A surface that mixes charged and oily side chains sets a binder two tasks at once: it must cover the hydrophobic patches, and it must do so without stranding a charge away from water or a partner. The target here, a DUF2630 family protein from Actinomycetes, presented such a surface, with arginines, leucines and methionines on helices beside an acidic loop. The binder was a 125-residue nanobody. Every structure and binding outcome described here was computed, not measured.

Target sequence: MAEKDIDAPDWVDQDLLTKDEAAERLDEEIVLVRERLARLEAGSAGPDPESAIAMVRRRLVAMEELRTSLREELETAAP

Starting nanobody: EVQLVESGGGLVEAGGSLRLSCVASGLTSSIRYMAWFRQVPGQEREFVSHINWGSGSTYYADSVKGRFTISRDNAKNAMYLQMNELKPDDTAVYYCAATDSFVPVRDNADLYAFWGQGTQVTVSS

The two are predicted to dock like this:
Amino acid sequence: MAEKDIDAPDWVDQDLLTKDEAAERLDEEIVLVRERLARLEAGSAGPDPESAIAMVRRRLVAMEELRTSLREELETAAP
Amino acid sequence: EVQLVESGGGLVEAGGSLRLSCVASGLTSSIRYMAWFRQVPGQEREFVSHINWGSGSTYYADSVKGRFTISRDNAKNAMYLQMNELKPDDTAVYYCAATDSFVPVRDNADLYAFWGQGTQVTVSS
């Protein structure tokens, strides 16, 4: 029997990831998005860089909030 | 990067139907979820429906459940929204969205990385 602890079906692919593995993947994704934000801020490429930067910043905030929520759930479940 | 182009919007009478299309191009192998959002001027984008690009699992906002059907054609990198029993309240710009993350929150537009330019749907009474 699989021991996936999935409470929110909209955030986790039903494949092989546990909640712990999903949190680790989210950490990796956050690093990549921070790097993209830094490149946008340094390069200011494109016709509307302020709009692109704002969108990536909002995404990063949302990802960090999700990571915090996942980590809190894992801490309360762990012995 | 992923580019998204919506089509199929238009003017329709209440009770009618429309089918929206969204074609993805670019680094499409990175897509994990695709979704439809809609927006009325002066309001936040409202979640409509999403589909897991791999498994095909679907989810709908309560306001459209039973009337709208999301689907995909992986060979064409296309997503569709069949909208039936349309109401004036369905009037909005409909946006196609995609994410390369495996953990999207369904109704949180901020978690979607790629967006189309939108297609207008107008439902007259």
């Amino acid at each position: 029997m699989a021991e996936k602890d999935i409470d929110a079906p909209d955030w986790v692919d039903q494949d092989l990831l546990t909640k712990d593995e999903a949190a680790e993947r989210l950490d990796e994704e956050i690093v990549l998005v921070r790097e993209r934000l830094a490149r946008l801020e340094a390069g200011s490429a494109g016709p509307d860089p302020e709009s692109a930067i704002a969108m990536v910043r909002r995404r990063l905030v949302a990802m960090e909030e999700l990571r915090t929520s996942l980590r809190e759930e894992l801490e309360t479940a762990a012995p | 990067e992923v580019q998204l182009v919506e089509s199929g919007g238009g003017l329709v009478e209440a009770g009618g139907s429309l089918r929206l299309s969204c074609v993805a191009s670019g680094l499409t192998s990175s897509i994990r979820y695709m979704a439809w959002f809609r927006q009325v001027p002066g309001q936040e984008r409202e979640f409509v429906s999403h589909i897991n690009w791999g498994s095909g699992s679907t989810y709908y906002a309560d306001s459209v459940k039973g009337r709208f059907t999301i689907s995909r054609d992986n060979a064409k990198n296309a997503m569709y929204l069949q909208m039936n029993e349309l109401k004036p309240d369905d009037t909005a710009v409909y946006y196609c969205a995609a994410t390369d993350s495996f953990v999207p929150v369904r109704d949180n537009a901020d978690l979607y990385a790629f967006w189309g330019q939108g297609t207008q749907v107008t439902v007259s009474s």

Residues are numbered sequentially along each chain, not by an antibody scheme. In the starting model, the binder's third variable loop, CDR3, made most of the contacts. Its D100 and D110 formed salt bridges with target R59 and R58, its S101 hydrogen-bonded to target E29, and its F102, V103, L111 and A113 rested against the helices. Binder E1, in the framework, paired with target R36. All swaps below are in the binder, and each candidate was built on the best design so far.

The first candidate was V103L+D110Q+A113D, all in CDR3. V103 had lain against target L26 and L66, D110 had paired with R58, and A113 had rested on R59. Against the starting design, this candidate likely lost on binding. No reliable complex emerged, and with size and charge changing at several places, no single swap could be blamed.

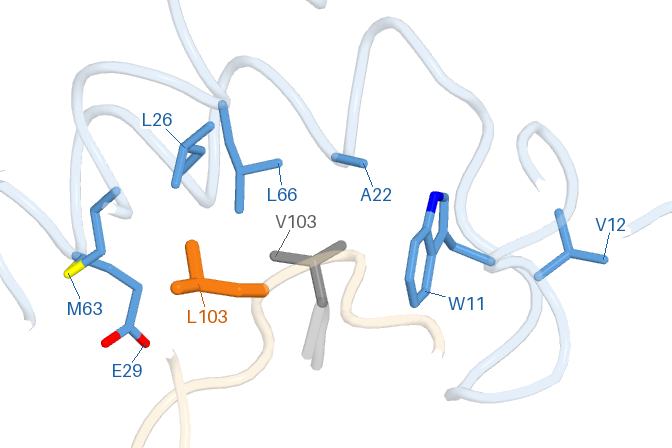
V103L beside target L26, M63 and L66, with the old side chain gray, the new one orange and target residues blue. Throughout, dashed lines are the polar contacts of just the one model drawn; the text goes by what most predictions agree on, which may be fewer bonds.

Next came N52L+D100L. N52, in CDR2, had grazed target D13, while D100 had held its salt bridge to R59. Carrying these swaps, the nanobody was probably a weaker binder than the best design so far. Its placement was uncertain. Leucine cannot answer an arginine's charge, so losing the salt bridge was a plausible cost, though N52L could also have contributed.

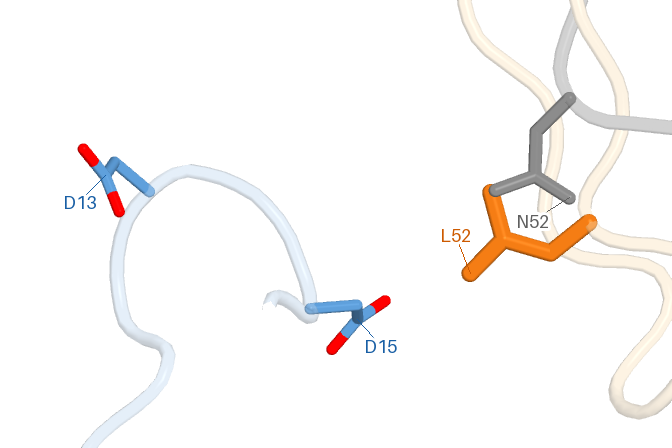
N52L near target D13 and D15.

N52Y+S57T+V105K again replaced the asparagine near target D13, along with S57 in CDR2 and V105 in CDR3, neither of which had a lasting contact. Incorporating these swaps was predicted to reduce affinity. The model offered no dependable arrangement to inspect, and the sparse original contacts did not explain the loss.

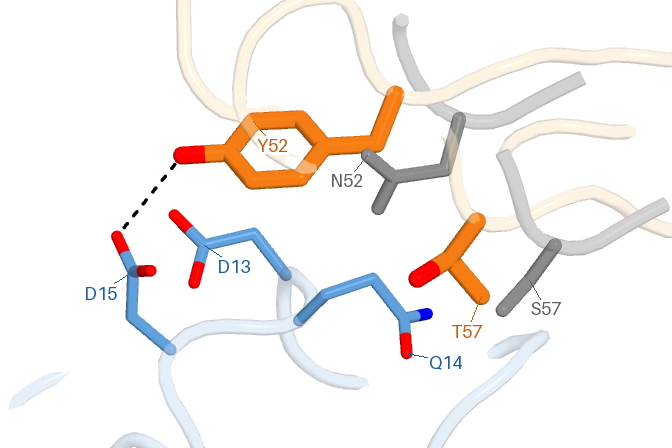
N52Y+S57T near target D13, Q14 and D15.

In R32K+D100S, the CDR1 arginine had made no regular contact, whereas the aspartate was the partner of target R59. The mutant looked like a step backward in predicted binding, and it could not be docked convincingly. Serine is polar but uncharged. Its result, like that of leucine, suggested a need for an acid here, although neither swap was tested alone.

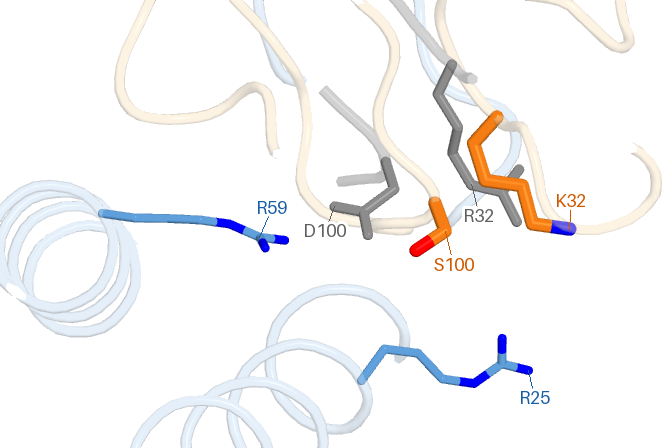
R32K+D100S with target R25 and R59.

D110N exchanged an acid for an amide of nearly the same shape. D110 had both leaned on target R58 and paired with its charge. Introducing the swap gave no clear shift in computed binding. The nanobody moved somewhat, and N110 stayed against R58 without the salt bridge. That charge pair apparently added little, perhaps because water competed for it. The starting design was retained.

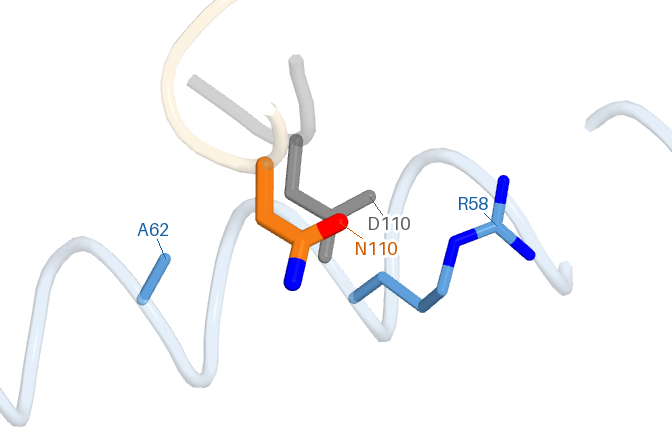
D110N beside target R58 and A62.

Y33I+P104I placed isoleucines in CDR1 and CDR3. Y33 had brushed target V12 and D13, and P104 had no persistent partner. Against the best design so far, the pair likely won on binding. The nanobody settled into a different position, with I33 making no consistent contact and I104 lightly touching target D10, W11 and L66. Added hydrophobic contact, or a backbone freed from proline's ring, may have helped, but the swaps could not be credited separately. Both were carried forward.

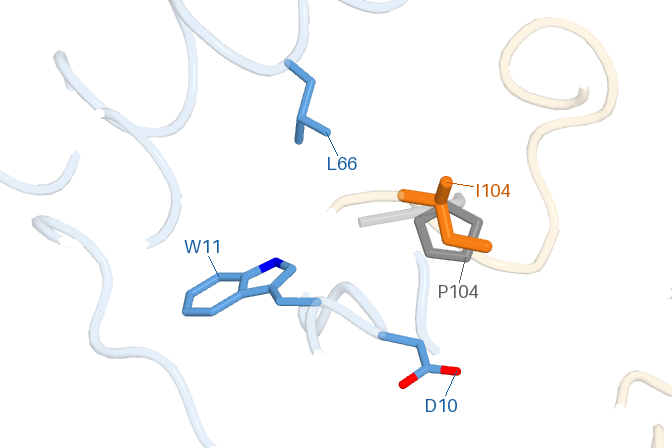
P104I near target D10, W11 and L66.

F102L traded an aromatic side chain in CDR3 for a smaller aliphatic one. F102 had lain along target R25, with its backbone hydrogen-bonded to E29. Carrying leucine, the nanobody probably bound no differently from the best design so far. L102 made only glancing contacts with target V12, L17, R25 and E29, while binder R106 gave up a salt bridge to D10 and settled against V12. The ring seemed dispensable, but the swap was not kept.

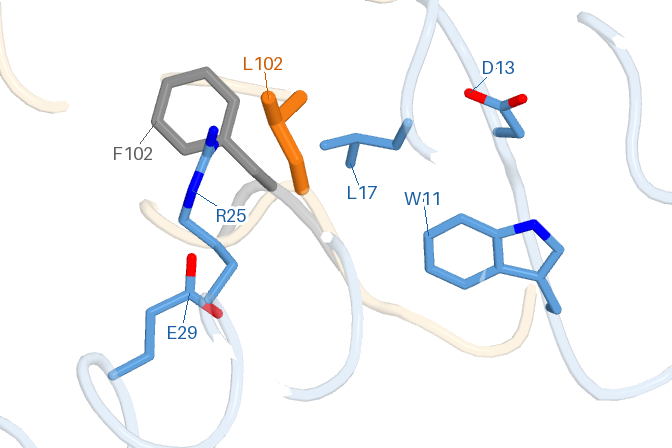
F102L among target W11, L17, R25 and E29.

S101F+L111Y put aromatic rings at two CDR3 positions. S101 had hydrogen-bonded to target E29, and L111 had covered A62 and M63. Incorporating them was expected to reduce affinity sharply. No credible complex was found. Both old residues had sat close against the helices, so either ring may have been too large for the space.

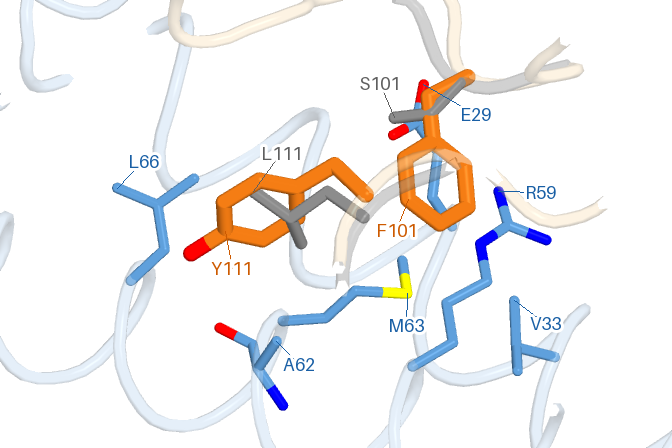
S101F+L111Y overlaid on the earlier design's pose, with target E29, R59, A62 and M63.

S55L lengthened a CDR2 residue that had no stable contact with the target. In the predictions, the mutant looked like a wash. L55 reached target L16, binder H50 met V12, and binder S101 gained a hydrogen bond to R59. Extra contacts evidently did not guarantee a gain, possibly because they buried little surface, and the swap was set aside.

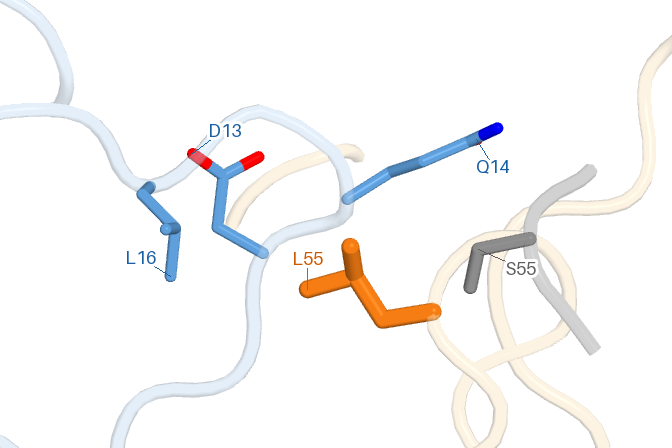
S55L near target D13, Q14 and L16.

A113D was then tried alone, replacing the methyl group that rested on target R59. Introducing it brought a steep decline in predicted binding, with no trustworthy placement of the nanobody. An acid beside an arginine might seem attractive, but a salt bridge needs room and suitable geometry. Aspartate may instead have crowded the contact or shed its water without finding a partner. This swap could also have accounted for the first candidate's loss.

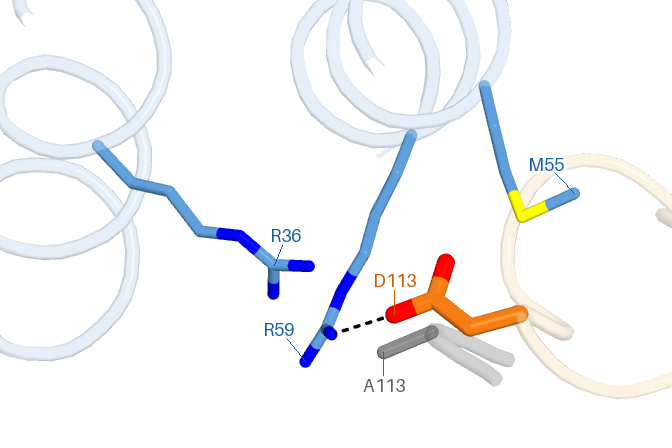
A113D with target R36, M55 and R59.

F102Y+V103Y+L111K altered the hydrophobic face of CDR3. F102 had contacted target R25 and E29, V103 by now sat against W11, A22 and R25, and L111 covered A62 and M63. Against the best design so far, this candidate likely lost heavily on binding. The model could not settle on a complex. Tyrosine is much bulkier than valine, and lysine brought a charge to a nonpolar patch near arginines, so several causes were possible.

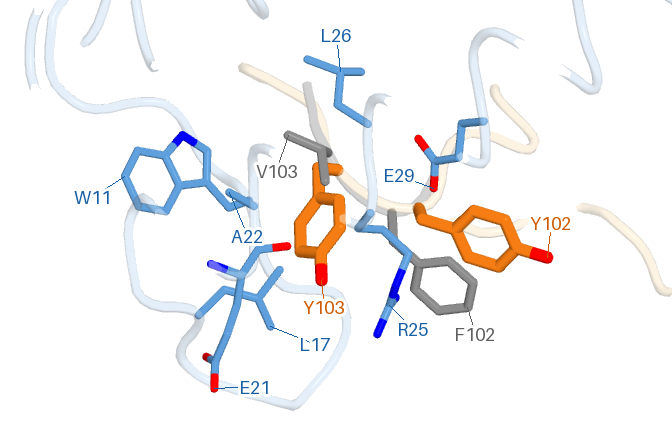
F102Y+V103Y overlaid on the earlier design's pose, with target W11, A22, R25, L26 and E29.

S101G removed the side chain from the CDR3 residue that hydrogen-bonded to target E29. With glycine there, the nanobody was probably neither a stronger nor a weaker binder than the best design so far. G101 kept only faint contact with E29 and R59. The hydrogen bond thus seemed expendable, and small size may have mattered more than the hydroxyl. Serine stayed in place.

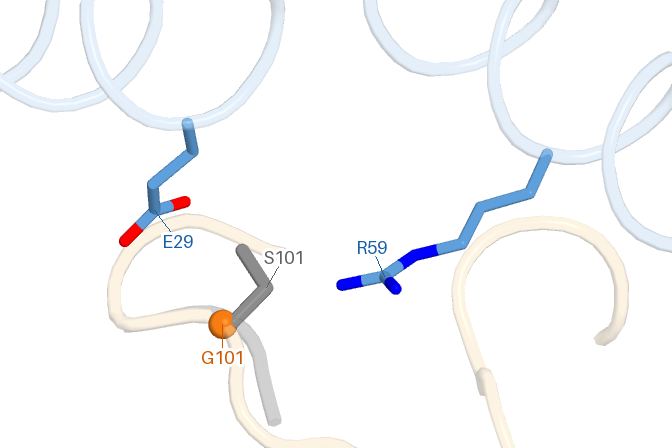
S101G near target E29 and R59.

R106Y replaced a CDR3 arginine that had lain against target D10 and formed a salt bridge with it. Incorporating tyrosine was predicted to boost affinity. Y106 rested on target V12 instead. A ring covering a nonpolar side chain may have been worth more than a charge pair between a flexible arginine and a loop. This swap joined the best design so far.

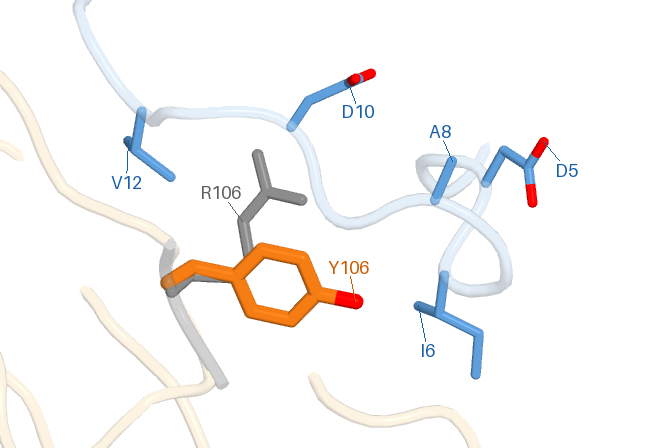
R106Y beside target A8, D10 and V12.

T99W changed a CDR3 threonine that had just reached target R59. The mutant looked like a long step backward in computed binding, and no well-defined complex remained. Tryptophan is the largest side chain, and it probably could not fit without disturbing the loop or its approach to the helix. A lightly contacting residue need not have empty space around it.

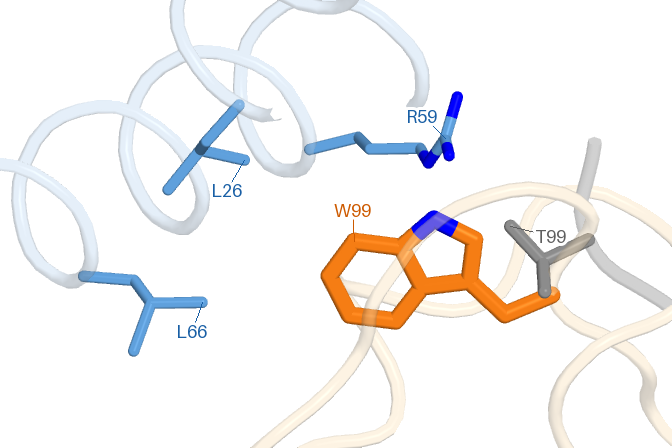
T99W with target L26, R59 and L66.

Y59F+L111E combined a change at binder Y59, a CDR2 residue with no sustained contact, with another replacement of the leucine over target A62 and M63. Introducing the pair gave a large decline in modelled binding and left the nanobody's position unresolved. Glutamate suits a nonpolar patch poorly, making it the likelier cause. Tyrosine, lysine and glutamate at 111 had now all accompanied large predicted losses, though always alongside other swaps.

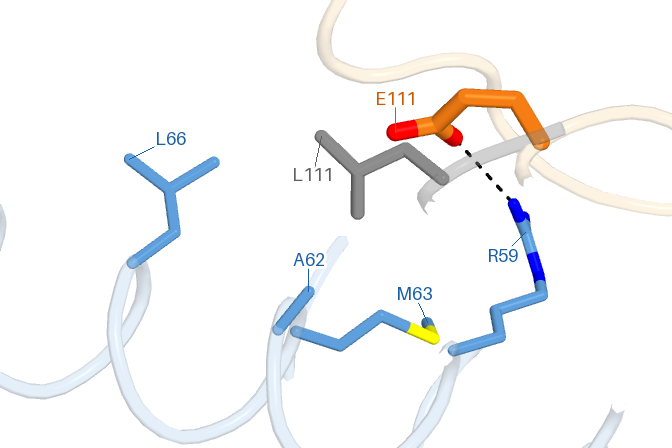
L111E beside target R59, A62, M63 and L66.

I33R+Y59V+F102L touched all three variable loops. I33 had come to rest on target V12, binder Y59 still lacked a regular partner, and F102 lay on R25 with its backbone bonded to E29. Against the best design so far, the combination likely won on binding. R33 skimmed target Q14, V59 stayed clear, and L102 preserved the phenylalanine's contacts. Binder T99 and S101 gained hydrogen bonds to target R59, while S101 released E29 and Y106 left V12. Arginine may have suited the acidic loop, but no salt bridge appeared there and no swap could claim the gain alone. All three were kept.

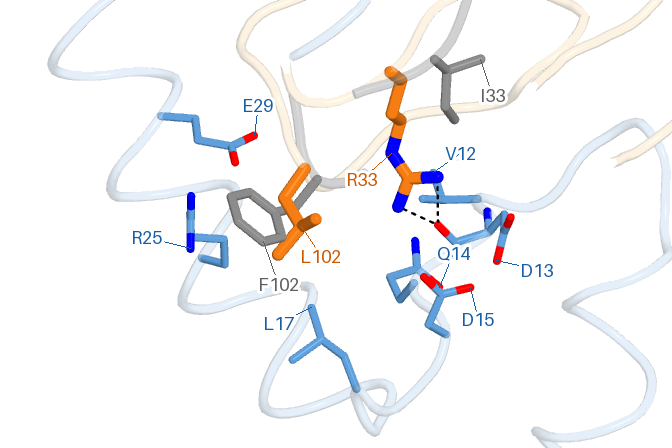
I33R+F102L with target D13, Q14, D15, R25 and E29.

N52R placed a positive charge in CDR2 where asparagine had lightly touched target D13 and D15. Carrying it, the nanobody was probably a weaker binder than the best design so far. R52 only grazed the same acids, and binder T99 lost its hydrogen bond to target R59. Every replacement tried at 52 was bulkier than asparagine and appeared in a candidate with lower predicted binding, so size may have been the difficulty, although only arginine was tested alone.

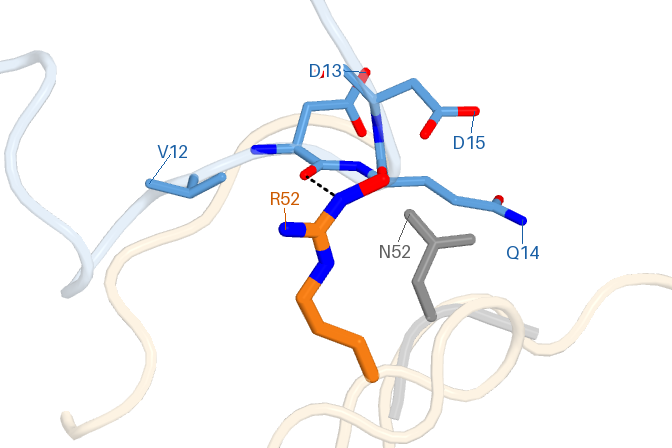
N52R near target D13, Q14 and D15.

The best design overall was therefore the I33R+Y59V+F102L candidate, which differed from the start by Y33R+Y59V+F102L+P104I+R106Y. It was predicted to bind far better than the starting nanobody, with moderate confidence in the modelled interface.

Final nanobody: EVQLVESGGGLVEAGGSLRLSCVASGLTSSIRRMAWFRQVPGQEREFVSHINWGSGSTVYADSVKGRFTISRDNAKNAMYLQMNELKPDDTAVYYCAATDSLVIVYDNADLYAFWGQGTQVTVSS

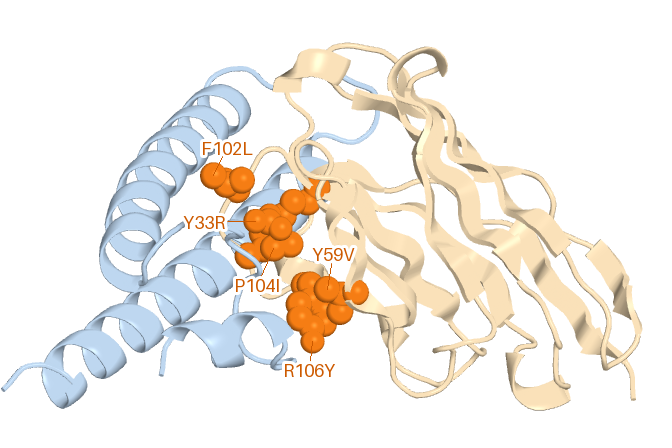
The whole final complex, with the target pale blue, the binder pale orange and side chains changed from the start shown as orange spheres.

The predictions favored a binder that gripped the target's helices through CDR3. Target R59 was the polar centre, met by an acid at binder position 100, small hydroxyl-bearing residues at 99 and 101, and alanine at 113. The nonpolar contacts came from moderately sized side chains: L111 on target A62 and M63, V103 on A22, R25 and L26, and V105 on L66. Position 102 accepted leucine or phenylalanine against target R25, with its backbone bonding to E29, and tyrosine was preferred to arginine at 106. Binder E1 and D110 paired with target R36 and R58, though the charge at 110 appeared optional.

The predictions most clearly disfavored tryptophan at binder position 99, aspartate at 113 and arginine at 52. Combined swaps also argued, less directly, against removing the acid at 100, adding rings at 101 or 103, and putting charge or an aromatic ring at 111. On this surface, a close fit seemed to count for more than placing an opposite charge beside every charged residue.